Target, an AA1-like domain-containing protein from Hypocreales: MRTAVYTTLLAAITGYAAAGGEETITVSDLSIHKQGSPVGLKIESVKFKVTGADADNLECSGTNVAFPTPDDILPCGKSDYSWTLWAGEEGEEFRIMVYHDVGDSHADLRGWHDIPTVCDNSHGSGPADEICTQDKPVTWKIDGPVGSSPDL

Starting design, a 93-residue minibinder: SLEGYTEGLQELIRLYRRLIRILKKNGFSKDYIRMAERGVRNNPQRLVEYLDNAFRELREEFKKRGMGKLLEELKKEFEKLKKEVLAERAAQQ

Backbone model:
């Protein structure tokens, strides 16, 4: 029996990642606390879970997150997964890019998806104090160019 | 429509919309304005609370822009309407 049943199952479902491979990941339970002010928008916190070849509901989080473009890649704990937050397109406010270092010095897997959220200000101090939450898990493929590391 | 609300609440909605127009004309954050517009549209029953918070949130930036007197005039109007709205709610119980 390998390290975990979920890890073994995910490897079987997504296939074993090889150099220049790909991985199917799922992002779930995204929660974003945003605070508007007269001069700008602040992302106070971001939290979500990643499931993939080497992760089963792995917690990814950050505070004081840059928006609408990232200024740094943020960790998912001590794992080989990491992430960035971007503004989404075509009616979605938020985009998550996920990175997975598969233990080869040649390439990281990466990919993004817009994550639909519903925002609630009923419990905040005013309309500009919102918690935005993901309703349904979103699944997509991450991949990378063979033999290169893409820019941020 | 405003016709489904008491007169006090109608005037409070108009005050909040006027504040939003002032924010738009003076280049305040588009995200803040969008959130405020959503608040009026979706939660008019919370406007007393929203305006209490808005006057606190806006004080510093209005002062920096030389608009402190304008904000104080709006706040005086809000305090009068707040009393009317609260009185209307008490009478409807």
């Amino acid at each position: 029996m390998r390290t975990a049943v979920y890890t073994t199952l995910l490897a079987a479902i997504t296939g074993y990642a090889a150099a220049g491979g790909e991985e199917t990941i799922t992002v779930s339970d995204l929660s974003i606390h945003k605070q508007g002010s007269p001069v700008g928008l602040k992302i106070e916190s971001v939290k979500f879970k990643v499931t993939g070849a080497d992760a089963d509901n792995l917690e990814c989080s950050g505070t004081n997150v840059a928006f609408p473009t990232p200024d740094d890649i943020l960790p998912c704990g001590k794992s080989d997964y990491s992430w960035t937050l971007w503004a989404g397109e075509e009616g979605e406010e938020f985009r998550i890019m996920v990175y997975h270092d598969v233990g080869d010095s040649h390439a990281d897997l990466r990919g993004w998806h817009d994550i639909p959220t519903v925002c609630d200000n009923s419990h905040g101090s005013g309309p500009a104090d919102e918690i935005c939450t993901q309703d349904k898990p979103v699944t997509w493929k991450i991949d990378g160019p063979v033999g290169s590391s893409p820019d941020l | 429509s405003l016709e489904g609300y008491t007169e006090g609440l109608q005037e409070l909605i108009r005050l909040y919309r006027r504040l939003i127009r002032i924010l738009k004309k003076n280049g305040f954050s588009k995200d803040y304005i969008r959130m405020a517009e959503r608040g009026v549209r979706n939660n008019p029953q919370r406007l007393v609370e929203y305006l209490d918070n808005a006057f606190r949130e806006l004080r510093e930036e209005f002062k920096k822009r030389g608009m402190g007197k304008l904000l104080e005039e709006l706040k005086k109007e809000f305090e009068k309407l707040k009393k009317e709205v609260l009185a209307e709610r008490a009478a409807q119980q």

The site spans two stretches of the target, K34 to L41 and C119 to E130, each with a loop proline: P38 and P127. In the starting design, binder F28, Y32, L58 and E61 gather around target P38, and binder S29 hydrogen-bonds to it backbone to backbone. Binder Y50 and N53 lie along target S125 to P127. Binder M35 touches both stretches, while binder R38 forms a salt bridge with target E130 near the like charge of target K34. No experiments stand behind these structures or binding outcomes; all are predictions.

Computed for Y50D in binder helix 3: weaker binding to the target. The tyrosine rests on target G126 and P127, whereas the aspartate variant cannot be placed reliably, so its contacts are unknown. A short, charged side chain probably makes a poor cover for glycine and proline. The starting design remains the parent, the best design so far and the basis of the next variant.

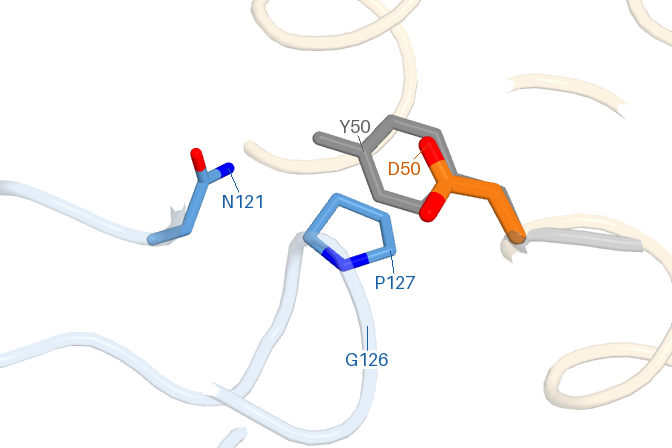
Y50D laid onto the parent's pose, with the old side chain gray, the new one orange, and target N121, G126 and P127 blue. In every panel, a dashed line is a polar contact in that particular model; the text counts only contacts that most of the models share.

The N53V variant, also in helix 3, shows better predicted binding. Asparagine touches target S125 and hydrogen-bonds to its backbone; valine lies against target G126 instead, and binder M35 gains contact with target G36. Compact nonpolar packing seems to be worth more here than the hydrogen bond. N53V is carried forward.

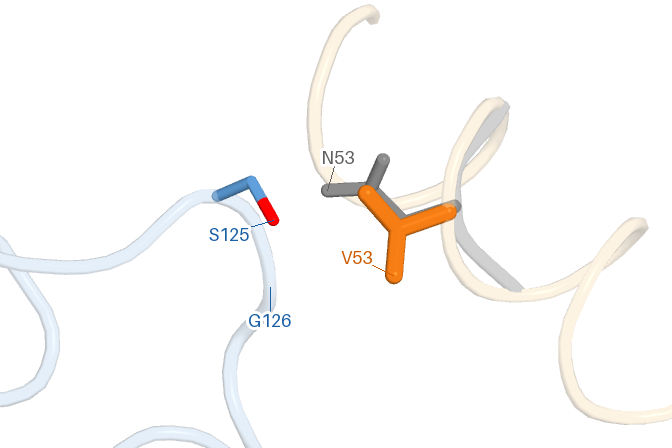
N53V beside target S125 and G126.

For Y50Q, predicted binding stays about level with the parent. In this parent, tyrosine covers target G126 and P127 and hydrogen-bonds to the backbone of N121. Glutamine keeps the P127 contact and also bonds to N121, while neighbouring contacts are both gained and lost. The ring thus appears dispensable, suggesting that aspartate's problem is its charge or short reach. Y50 stays.

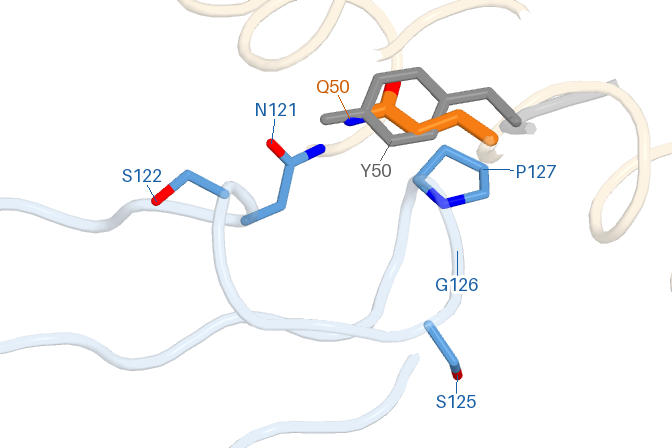
Y50Q with target N121, S122 and S125 to P127.

Owing to Y32K in helix 2, the modelled complex weakens greatly. Tyrosine spreads across target G36, S37, P38 and A128, and no dependable bound arrangement emerges with lysine. A flexible, charged chain presumably cannot replace a broad ring on this uncharged patch. The substitution is dropped.

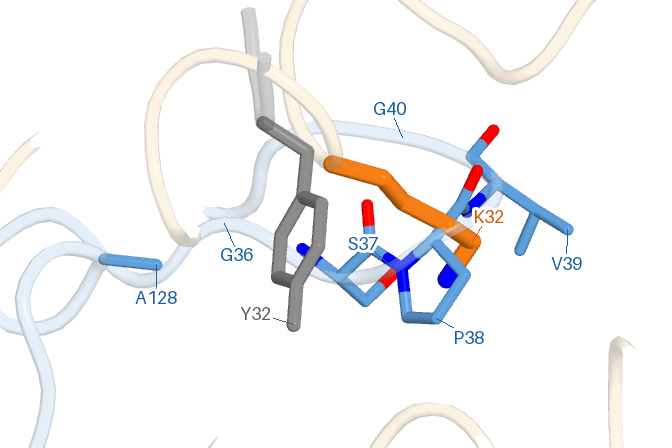
Y32K laid onto the parent's pose, with target G36 to G40 and A128.

The F28L variant's predicted grip on the target is looser than before. From the loop preceding helix 2, both side chains touch target P38, so the contacts alone do not explain the loss. An aromatic face may fit the proline ring better than a branched aliphatic group does. The parent keeps F28.

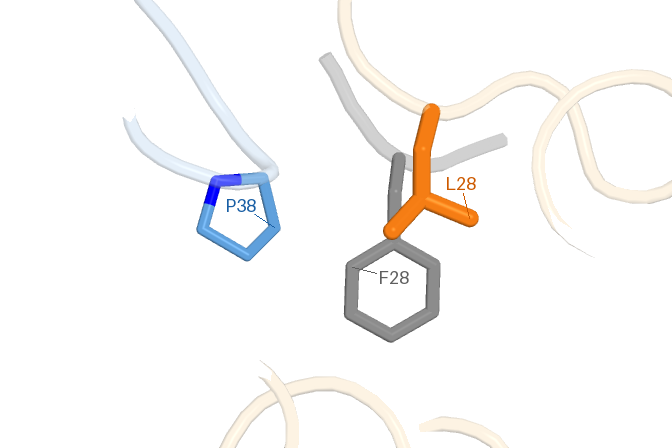
F28L next to target P38.

With G39A in helix 2, the binder is expected to bind more tightly. Glycine only grazes target N121 and P127, whereas the alanine methyl settles on P127. Binder V53 also reaches that proline, and binder R38 adds packing against target C119 and E130. Alanine may both fill a small gap and steady the helix. G39A joins the parent.

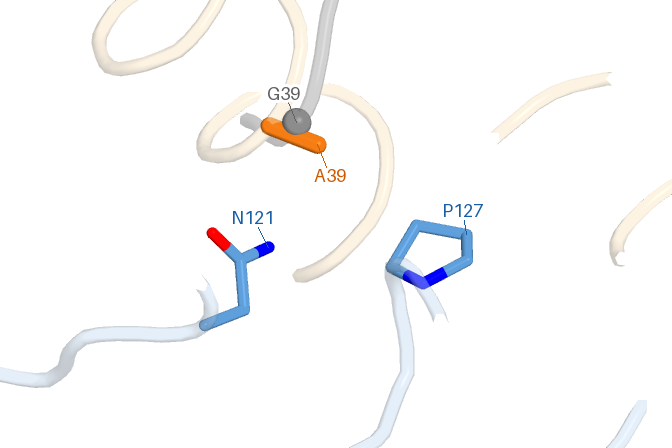
G39A with target N121 and P127.

Computed for D31M in helix 2: much weaker binding. Aspartate touches target L41 and sits near the like charge of target E93. Methionine removes that repulsion and contacts both residues, and binder M35 picks up target L41. These changes look favorable and leave the large loss unexplained. D31 is retained.

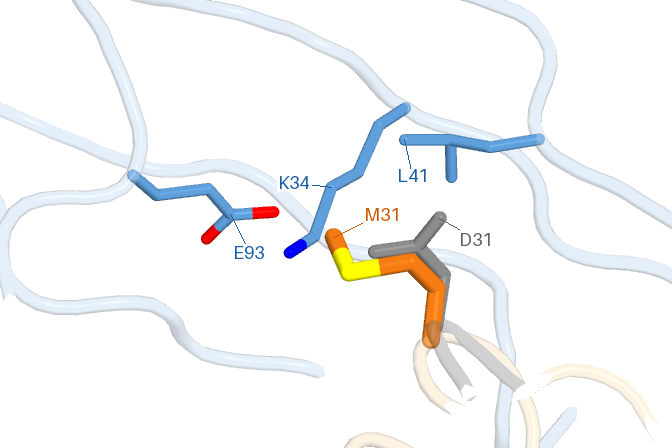
D31M among target K34, L41 and E93.

The F28V variant shows poorer predicted binding. Valine still meets target P38, but binder R38 loses its packing against target E130. Since leucine also falls short, the likely requirement is phenylalanine's size or flat ring, beyond simple hydrophobicity. The parent is unchanged.

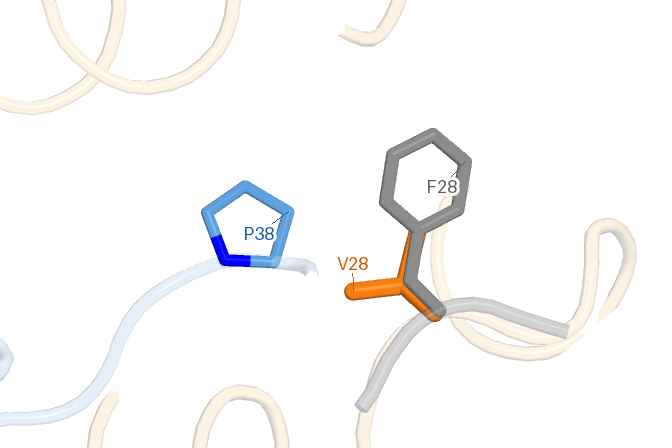
F28V beside target P38.

For A36Y in helix 2, predicted binding improves on the parent. Alanine makes no lasting contact, while tyrosine reaches target P127. Binder M35 regains target L41 and binder D31 is no longer close to target E93, although binder R38 loses packing on target E130 and binder N43 loses a hydrogen bond to target N121. Aromatic rings often pair well with proline, a plausible source of the gain. A36Y is carried forward.

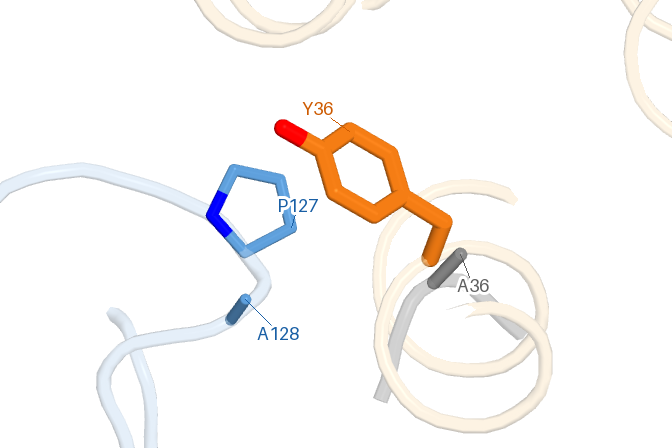
A36Y with target P127 and A128.

Owing to L58R in helix 3, the complex is predicted to weaken sharply. Leucine lies against target P38; arginine finds no stable partner on the target, and binder E61 loses target V39. New contacts elsewhere, including a hydrogen bond from binder S29 to the backbone of target S37, do not compensate. The long, charged side chain probably disrupts the nonpolar cluster around the proline. L58 stays.

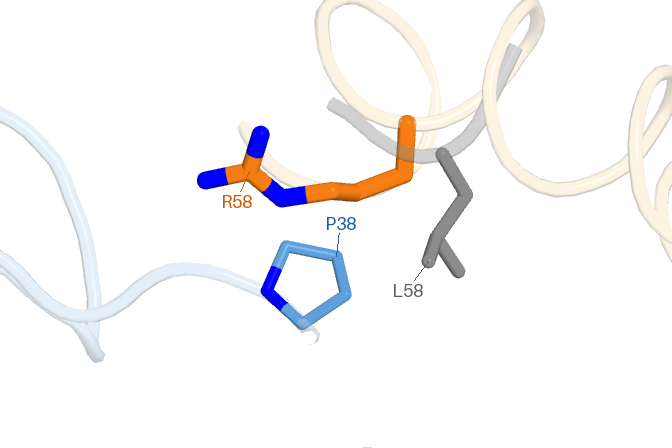
L58R near target P38.

The S29D variant's computed grip is looser than the parent's. This loop residue keeps its backbone hydrogen bond with target P38 and its contact with G40, but loses V39. Binder D31 also sits near target E93 again, while binder N43 gains contacts with target N121 and S122. The lost packing or the added negative charge may be responsible. S29 is retained.

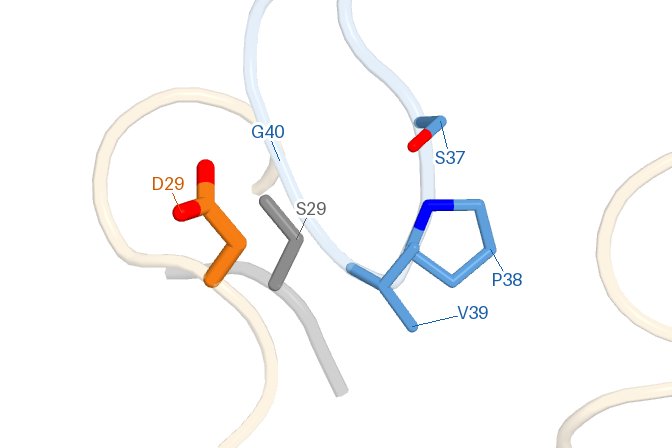
S29D alongside target S37, P38, V39 and G40.

With Y32F, the binder is expected to bind about as tightly. Phenylalanine covers the same target residues as tyrosine: G36, S37, P38 and A128. Taken with Y32K, this suggests that the ring does the work and the hydroxyl adds little. The parent keeps Y32.

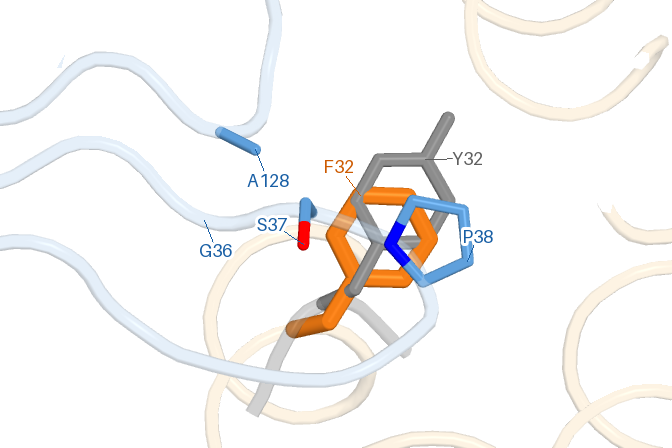
Y32F with target G36, S37, P38 and A128.

Computed for A39T: essentially unaltered binding. Threonine preserves alanine's contact with target P127 and adds a hydrogen bond to target N121, while binder M35 loses target L41. The changes may cancel, or the new bond may merely replace one with water. A39 stays.

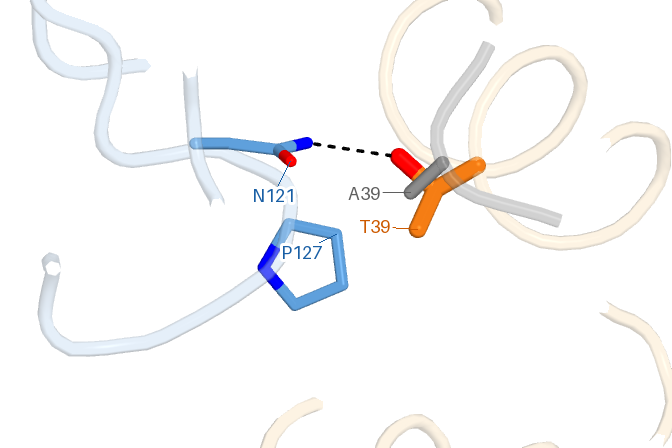
A39T beside target N121 and P127.

The L2M variant shows practically unchanged predicted binding. The position lies in the binder's N-terminal loop, and neither side chain engages the target consistently, which probably accounts for the result. The substitution is not kept.

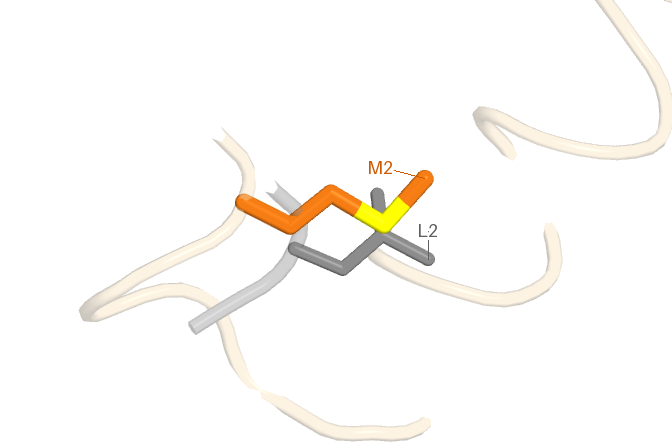
L2M, with no target residue close enough to be drawn.

For M35Y in helix 2, predicted binding deteriorates severely. Methionine spans target K34, G36, L41, A128 and E130. Tyrosine touches target P127, A128 and E130 and hydrogen-bonds to E130, but gives up the first stretch of the site; binder D31 also loses target L41. A rigid ring seems unable to bridge the two stretches as flexible methionine does. M35 is retained.

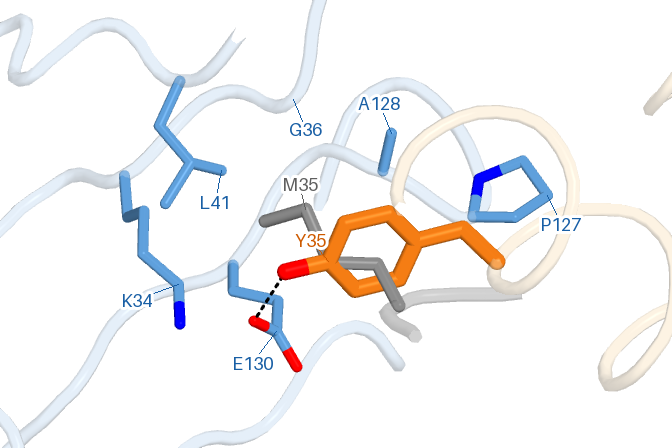
M35Y among target K34, G36, L41, P127, A128 and E130.

The A90K variant's modelled grip is not appreciably tighter or looser than before. Neither alanine nor lysine holds a contact with the target from this position in helix 4, so the added charge probably goes unfelt. The parent keeps A90.

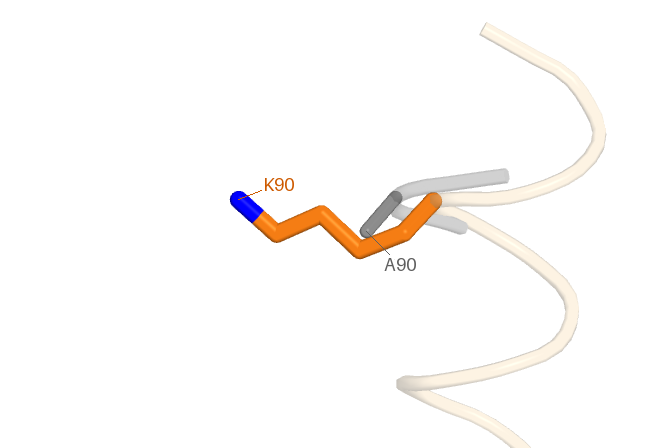
A90K, with no target residue near enough to show.

The best design overall carries N53V, G39A and A36Y, and is predicted to bind far better than the start, with a confidently modelled interface.

Final design: SLEGYTEGLQELIRLYRRLIRILKKNGFSKDYIRMYERAVRNNPQRLVEYLDVAFRELREEFKKRGMGKLLEELKKEFEKLKKEVLAERAAQQ

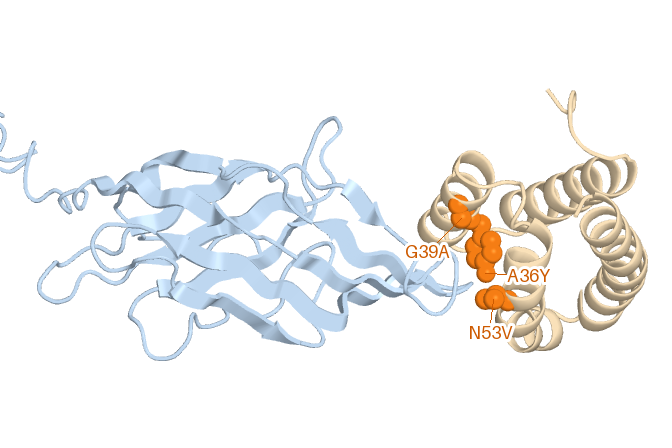
The whole final complex, with the target pale blue, the binder pale orange, and the side chains from A36Y, G39A and N53V as orange spheres.

The predictions favor a binder that covers both target prolines with uncharged, largely nonpolar side chains. Around target P38, that means phenylalanine at binder position 28, an aromatic ring at 32 and leucine at 58, with serine at 29 supplying the backbone hydrogen bond. Around target G126 and P127, it means tyrosine at binder position 36, alanine or threonine at 39, tyrosine or glutamine at 50, and valine at 53. Binder M35 links the two patches. Binder R38 and E61 also contact the target but are untested, while the substitutions at binder positions 2 and 90 make little difference.

The predictions disfavor the charged replacements tried at binder positions 29, 32, 50 and 58, smaller aliphatic side chains at 28, tyrosine at 35 and, for unclear reasons, methionine in place of D31. On this surface, they give no support to trading close packing for an extra hydrogen bond.